Engineer: The target is a cupin type-2 domain-containing protein from Marinococcus.

Target sequence: MKIQSLTQLAPFSGDRMAKEIVFKKNNCKAVVFNFSPGQSLPLHDHPFTQTFALVASGEGLCYTEDENFPIKEGDLIQCGPAEKIGFENNSSSNLSVYVTLVYIEEN

Starting nanobody, numbered sequentially: QVQLVESGGGLVQAGGSLRLSCAASGITVSYYVMAWYRQDPGKQRALVARIVSLRPPKYDDSVKGRFTISRDNAKNTVHLQMNSLKPEDTAVYYCNARNGRNKEHYWGQGTQVTVSS

In silico complex, binder last:
Amino acid sequence: MKIQSLTQLAPFSGDRMAKEIVFKKNNCKAVVFNFSPGQSLPLHDHPFTQTFALVASGEGLCYTEDENFPIKEGDLIQCGPAEKIGFENNSSSNLSVYVTLVYIEEN
Amino acid sequence: QVQLVESGGGLVQAGGSLRLSCAASGITVSYYVMAWYRQDPGKQRALVARIVSLRPPKYDDSVKGRFTISRDNAKNTVHLQMNSLKPEDTAVYYCNARNGRNKEHYWGQGTQVTVSS
């Protein structure tokens, strides 16, 4: 059993959004992304991976190729292997997003 | 109350330039997909340009290299810089705001652009 605190993980920094692997076991990886105002994670996909995300604190934007999705603390996000997703902190406060990645092998 | 107000339209000679502005209230433009559409008489509105988050803007092929969409988050405005204008660019131009969460579309009243030969 492992316990981690989001407030003691990847500090918010000036140059780039902070990323930290919180847990990694078998086909699962848990990651926290911490965004200072104006930071972003570019549009990307995760082949063979189911993504589950929680907005742990703050507010900002989740986006796809063609759409913007305003997000806030407590929001839950699910996207599949072929879906491209990005995050942006377009607010004046810090944004923290906790993400679980579940690798699903293709036959 | 969401309101989009276009300005900057008018009459211009071919080869000239115009800068359209869209002032938004009741929304924050950085949370929305902001776009410019055009409408010809009797036709459906057609996408001219759009901007999604920090990604490069997307343009209709007929305006690529001539038009530039931009967003000023501090002033809560969106612009369309229209260069090298052609008579075919004559239309009513509409500002549009949408997001994927609510699937709501907001439209301005439109601004006329007329390009003479």
């Amino acid at each position: 059993m492992k316990i981690q605190s989001l407030t003691q993980l990847a500090p918010f920094s000036g140059d780039r959004m902070a990323k930290e692997i919180v847990f990694k076991k078998n086909n699962c990886k848990a990651v926290v992304f911490n965004f200072s105002p104006g930071q972003s994670l570019p549009l990307h996909d995760h082949p063979f991976t189911q993504t589950f995300a929680l907005v742990a604190s703050g507010e900002g934007l989740c986006y796809t190729e063609d759409e913007n999705f305003p997000i806030k603390e407590g929001d839950l996000i699910q996207c599949g292997p072929a879906e491209k997703i990005g995050f942006e902190n377009n607010s004046s406060s810090n944004l923290s997003v906790y993400v679980t990645l579940v690798y699903i092998e293709e036959n | 109350q969401v309101q989009l107000v276009e300005s900057g339209g008018g009459l211009v000679q071919a080869g000239g330039s115009l800068r359209l502005s869209c002032a938004a209230s009741g929304i924050t433009v950085s949370y929305y997909v902001m776009a410019w559409y055009r409408q010809d008489p009797g036709k459906q509105r057609a996408l001219v340009a759009r901007i999604v988050s920090l990604r490069p803007p997307k343009y209709d092929d007929s305006v690529k290299g001539r038009f530039t969409i931009s967003r000023d988050n501090a002033k809560n405005t969106v612009h369309l810089q229209m260069n090298s204008l052609k008579p075919e660019d004559t239309a009513v131009y509409y500002c549009n705001a949408r997001n994927g969460r609510n699937k709501e579309h907001y439209w301005g009243q439109g601004t006329q652009v007329t390009v003479s030969s």

Analyst: Every structure and outcome here is a computed prediction, not a laboratory measurement.

Engineer: Does V52→P, in the binder's CDR2, retain, exceed or fall short of the starting design's binding?

Analyst: It falls short in the prediction. Neither version docks convincingly, so no contacts explain the difference. The starting design remains the parent, the best so far and the basis for the next edit.

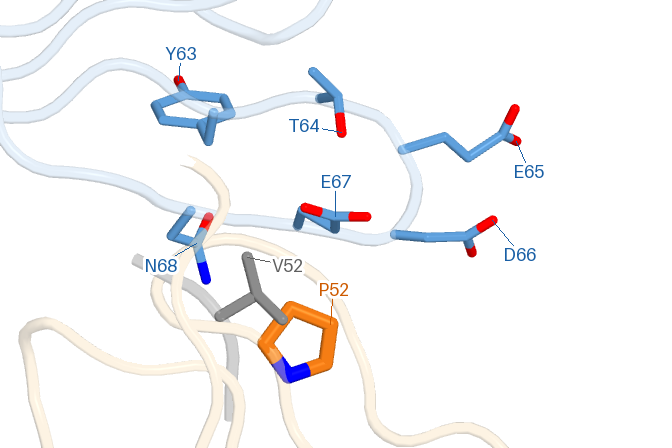
V52→P near target residues Y63 to N68, with the old side chain gray, the new one orange and the target's residues blue. Each close-up shows one of several predicted models, with close polar atoms joined by dashes; the text follows the consensus of the predictions, so the two can differ.

Engineer: What would you anticipate from Y31→W in CDR1?

Analyst: A predicted improvement, and the edit is carried forward. The binder now has a defined placement, with tryptophan against target E59, G60, L61, P70 and N90. Its broad ring probably anchors the loop by covering the nonpolar leucine and proline.

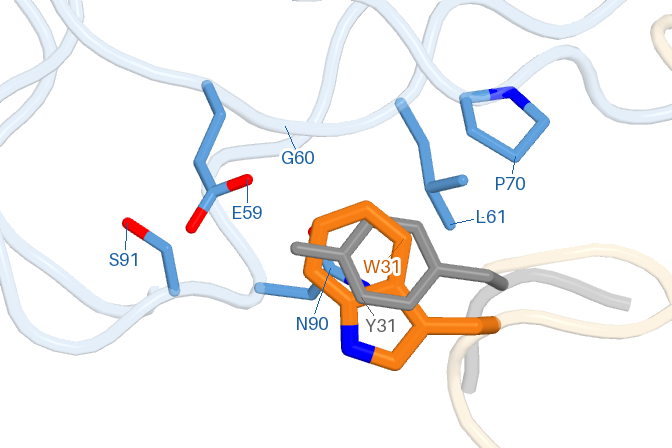
Y31→W beside target E59, G60, L61, P70 and N90.

Engineer: Assess whether V33→T, also in CDR1, damages binding.

Analyst: It doesn't; modelled binding improves, making this the parent. Valine rests against target E67 and N68, whereas the similarly sized threonine hydrogen-bonds to the N68 backbone, plausibly a better use of that polar strand.

Elsewhere, the backbones of binder S30 and S53 gain hydrogen bonds to target N90 and N68 respectively, and binder V52 meets target E67. Binder R55 loses a salt bridge to target E65, and binder R101 leaves target F69.

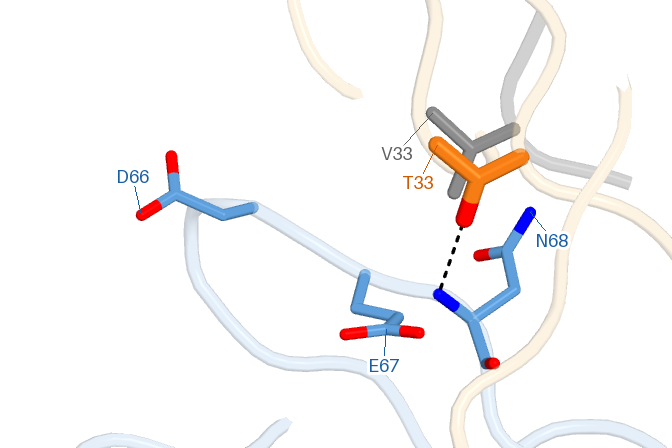
V33→T beside target D66, E67 and N68.

Engineer: Is W31→Q likely to be harmful?

Analyst: Yes, it is predicted to be very harmful. The binder no longer has a reliable placement. A flexible, polar glutamine presumably cannot replace the ring lying across target L61 and P70.

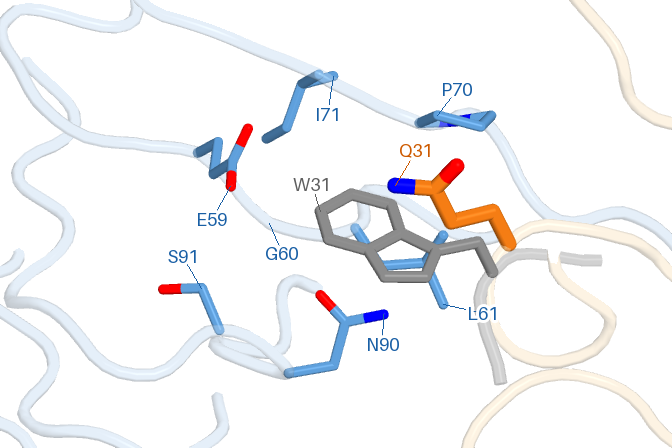
W31→Q beside target E59, L61, P70 and N90.

Engineer: Any binding penalty from R101→Y in CDR3?

Analyst: Yes, a large predicted penalty. Although near the like-charged target K72, arginine forms a salt bridge with target D75, leans on P70 and hydrogen-bonds to its backbone. With tyrosine the docking becomes uncertain, suggesting that arginine's charge and reach matter.

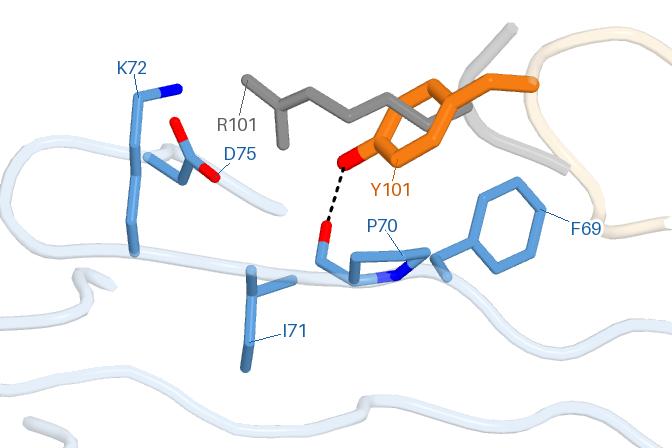
R101→Y beside target P70, K72 and D75.

Engineer: Does S53→Q in CDR2 match, beat or trail the parent?

Analyst: It trails in predicted binding. Serine touches target Y63 and hydrogen-bonds to E88 and, through its own backbone, N68. Glutamine keeps both bonds but lies against target L61 and E88 instead.

Binder W31 loses target L61 and binder V52 loses target Y63, while binder L54 gains Y63 and binder R55 pairs with target E65. The longer side chain may disturb its neighbours more than those gains repay.

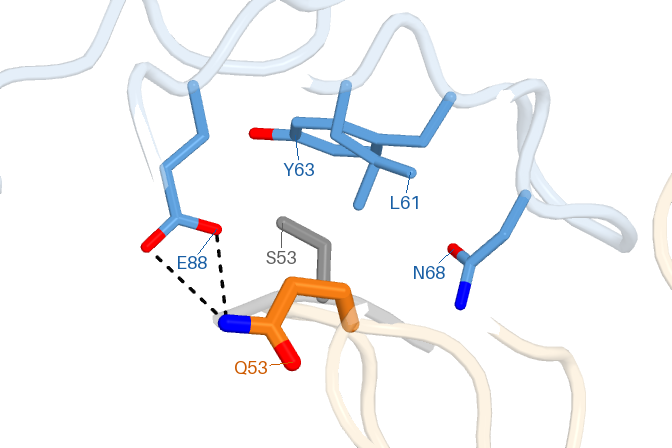
S53→Q beside target L61, Y63, N68 and E88.

Engineer: What would you expect from R98→L in CDR3?

Analyst: Essentially no change in predicted binding, so the parent stands. Arginine hydrogen-bonds to the target's D66 backbone and forms a salt bridge with E67, while leucine only rests against E67. Binder W31 also loses target L61. However, binder K103 takes up a salt bridge with E67, which may compensate.

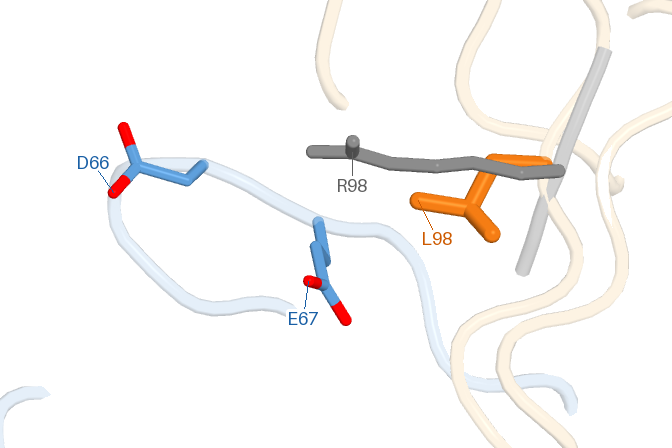
R98→L beside target D66 and E67.

Engineer: Does the adjacent N99→V damage binding?

Analyst: It does; computed binding suffers badly. Asparagine sits against target P70, and with valine no dependable complex emerges. That contact hardly explains so large a loss, though a branched valine might distort CDR3.

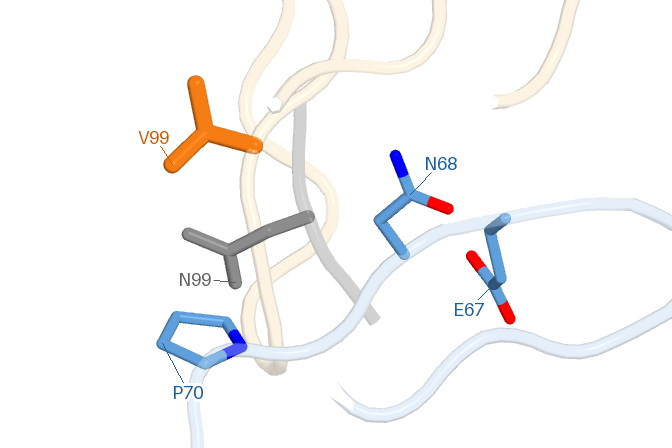
N99→V beside target E67, N68 and P70.

Engineer: Is W31→T likely to hurt?

Analyst: Yes, severely, according to the prediction. The binder's position becomes unresolved. Threonine is probably too small to span the target surface that tryptophan covers, from L61 and P70 to N90.

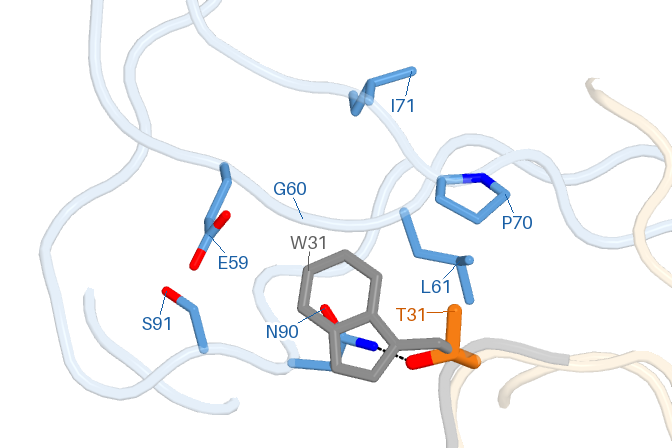
W31→T beside target G60, L61, P70 and N90.

Engineer: Any penalty from W31→F?

Analyst: Yes, a heavy one is predicted, again with no trustworthy docking. Phenylalanine keeps an aromatic ring, so aromatic character alone seems insufficient at the target's L61 and P70 patch. Tryptophan's larger surface or its polar ring nitrogen may matter.

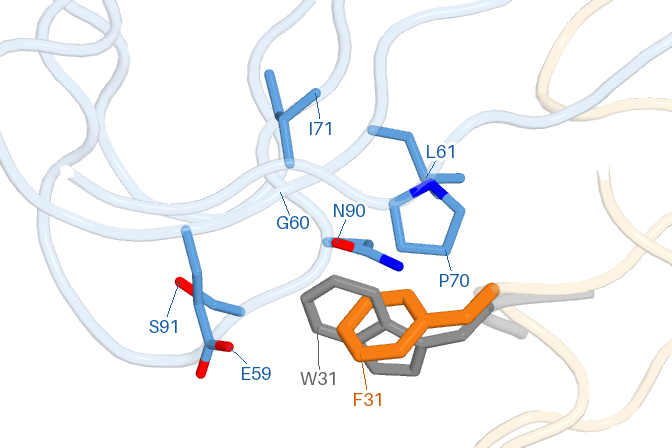
W31→F beside target E59, L61, P70 and N90.

Engineer: Does S53→E retain, exceed or fall short of the parent's binding?

Analyst: It falls far short in the model, leaving no credible arrangement. Serine hydrogen-bonds to target E88, so glutamate would probably bring two negative charges together. That would fit the milder loss with glutamine, which is similar in size but neutral.

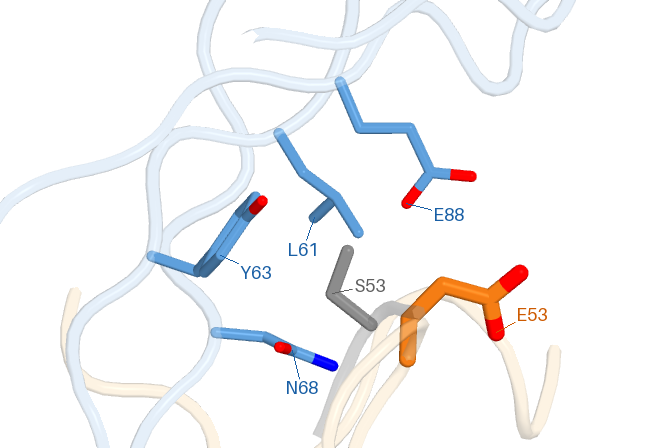
S53→E beside target L61, Y63, N68 and E88.

Engineer: What outcome would you anticipate for V52→T?

Analyst: A steep predicted decline. Valine contacts target Y63, D66 and E67, and threonine keeps only the last two. Binder S30 loses its bond to target N90, although binder L54 reaches target Y63 and binder R55 pairs with target E65. The swap that helps at position 33 seems here to remove a useful nonpolar contact with the tyrosine.

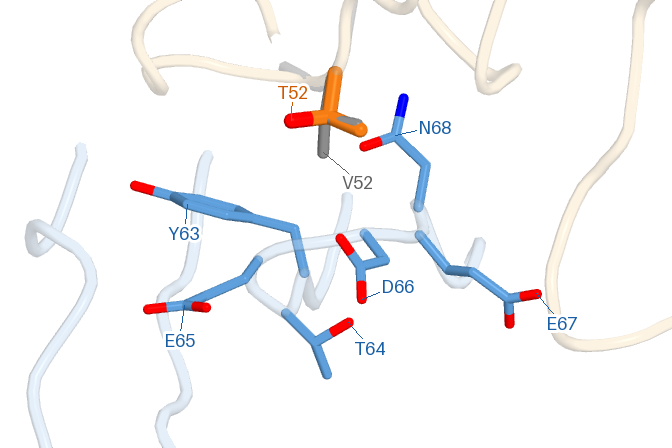
V52→T beside target Y63, D66 and E67.

Engineer: Assess whether G100→P in CDR3 damages binding.

Analyst: It does; predicted binding drops sharply, and the placement is uncertain. Glycine's backbone hydrogen-bonds to target E67 and to the backbone of N68. Proline lacks an amide hydrogen and restricts the loop's shape, either of which could break that pairing.

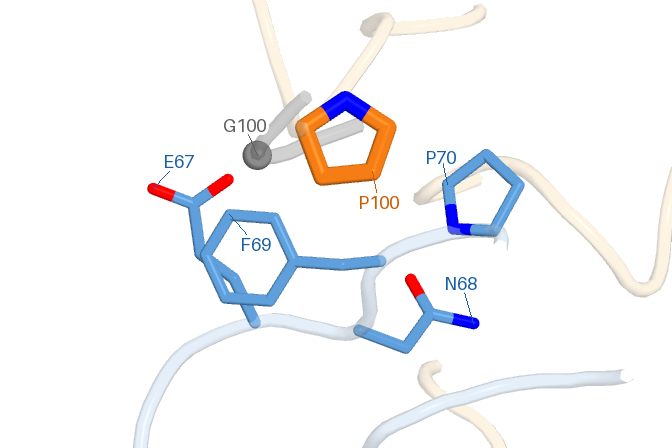
G100→P beside target E67, N68, F69 and P70.

Engineer: Is R55→N in CDR2 likely to be harmful?

Analyst: No, it is predicted to be beneficial, and it joins the parent. Arginine lies against target L43 and Y63. Asparagine gives up L43, keeps Y63 and hydrogen-bonds to the backbone of target T64 and E65. A short amide appears to suit this loop better than an arginine with no salt bridge.

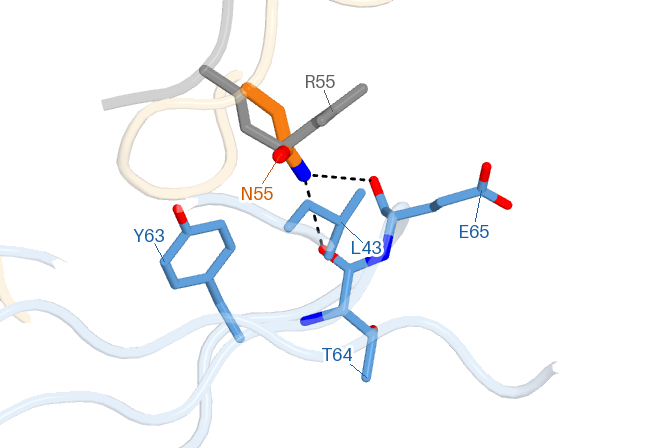
R55→N beside target L43, Y63, T64 and E65.

Engineer: Any penalty from the neighbouring L54→I?

Analyst: None; it's a predicted bonus, and the edit is kept. Leucine touches only target E88, while isoleucine also reaches S40 and Y63. Branching closer to the backbone seems to fit this surface better, even though binder N55 loses its bond to target E65.

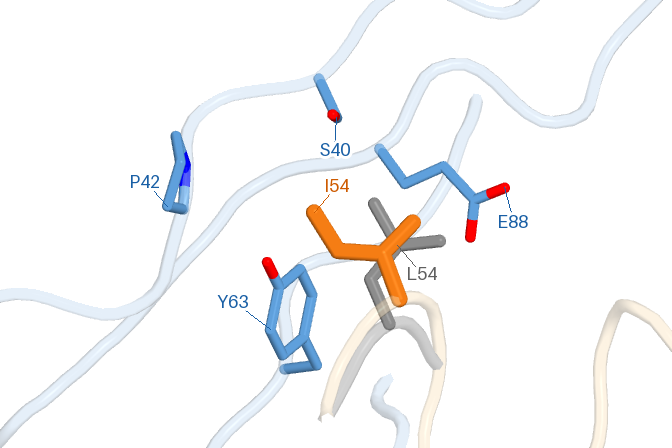
L54→I beside target S40, P42, Y63 and E88.

Engineer: Does G100→N match, beat or trail this parent?

Analyst: It trails in modelled binding. Asparagine touches and hydrogen-bonds to target E67, but glycine's backbone pairing with target N68 disappears, and binder R101 no longer nestles against target P70. As with proline, the loop may be unable to take the shape glycine allows.

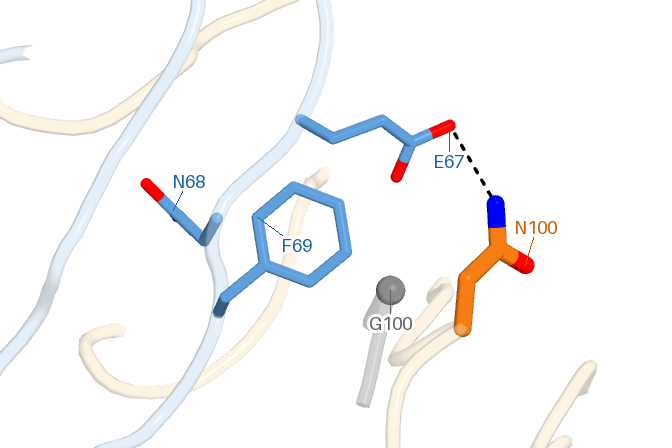
G100→N beside target E67, N68 and F69.

Engineer: What would you expect from R98→P?

Analyst: A large decline in predicted binding. Arginine engages target D66 and E67, whereas the proline variant has no settled position. Since leucine is tolerated here in an earlier parent, proline's backbone constraint is a likelier cause than the lost charge.

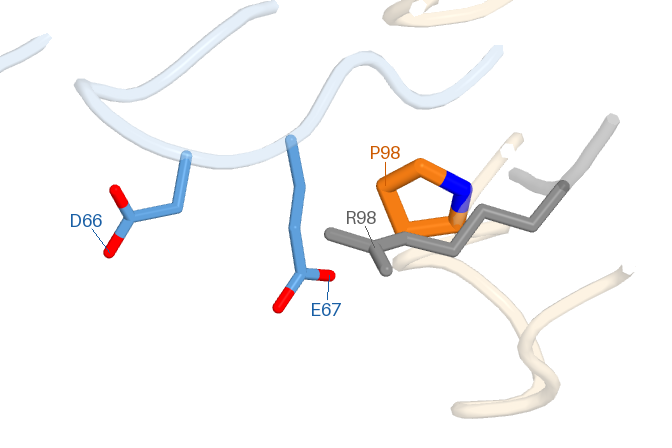
R98→P beside target D66 and E67.

Engineer: Does W31→Y, restoring the starting residue, damage binding?

Analyst: It does; predicted binding suffers, and tryptophan stays. Tyrosine keeps contact with target G60, L61, P70 and N90, trades packing against E59 for a hydrogen bond, and misses S91, which tryptophan reaches in this parent. Less coverage probably explains the loss. Unlike the starting design, this tyrosine variant docks clearly, presumably supported by the other retained edits.

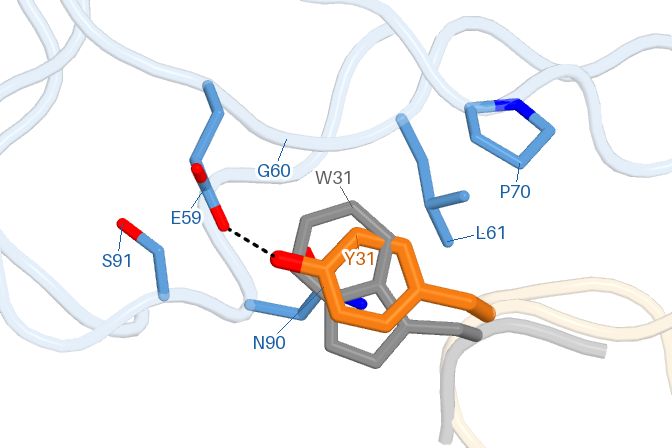
W31→Y beside target E59, G60, L61, P70, N90 and S91.

Engineer: Which design is best overall?

Analyst: The one carrying Y31→W/V33→T/L54→I/R55→N. Its predicted binding is far better than the starting design's, and its interface is modelled with confidence.

Final sequence: QVQLVESGGGLVQAGGSLRLSCAASGITVSWYTMAWYRQDPGKQRALVARIVSINPPKYDDSVKGRFTISRDNAKNTVHLQMNSLKPEDTAVYYCNARNGRNKEHYWGQGTQVTVSS

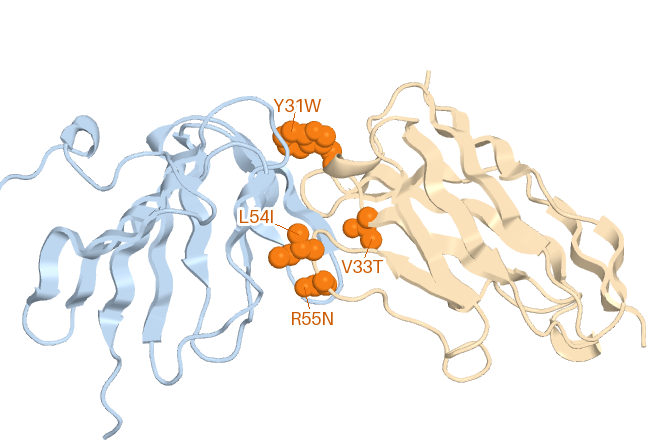
The final complex, with the target pale blue, the binder pale orange and the side chains that differ from the start as orange spheres.

Engineer: What does this target want from a binder?

Analyst: In CDR1, the predictions favor tryptophan at 31, covering the target's L61 and P70 patch, and threonine at 33, bonding to the target's N68 backbone. N68 is a hub, also held by the backbones of binder Y32, S53 and G100.

In CDR2, they favor compact residues around target Y63: nonpolar valine at 52 and isoleucine at 54, a small neutral serine at 53 facing target E88, and asparagine at 55 for the target's T64 backbone. Binder R50 and K58 form salt bridges with target D66, though no trial tests them.

In CDR3, they favor asparagine at 99, glycine at 100 and arginine at 101, which pairs with target D75. Arginine at 98 pairs with target E67, but leucine does about as well.

They disfavor smaller side chains at binder position 31, threonine at 52, longer or acidic residues at 53, valine at 99, asparagine at 100, tyrosine at 101, and proline at 52, 98 or 100.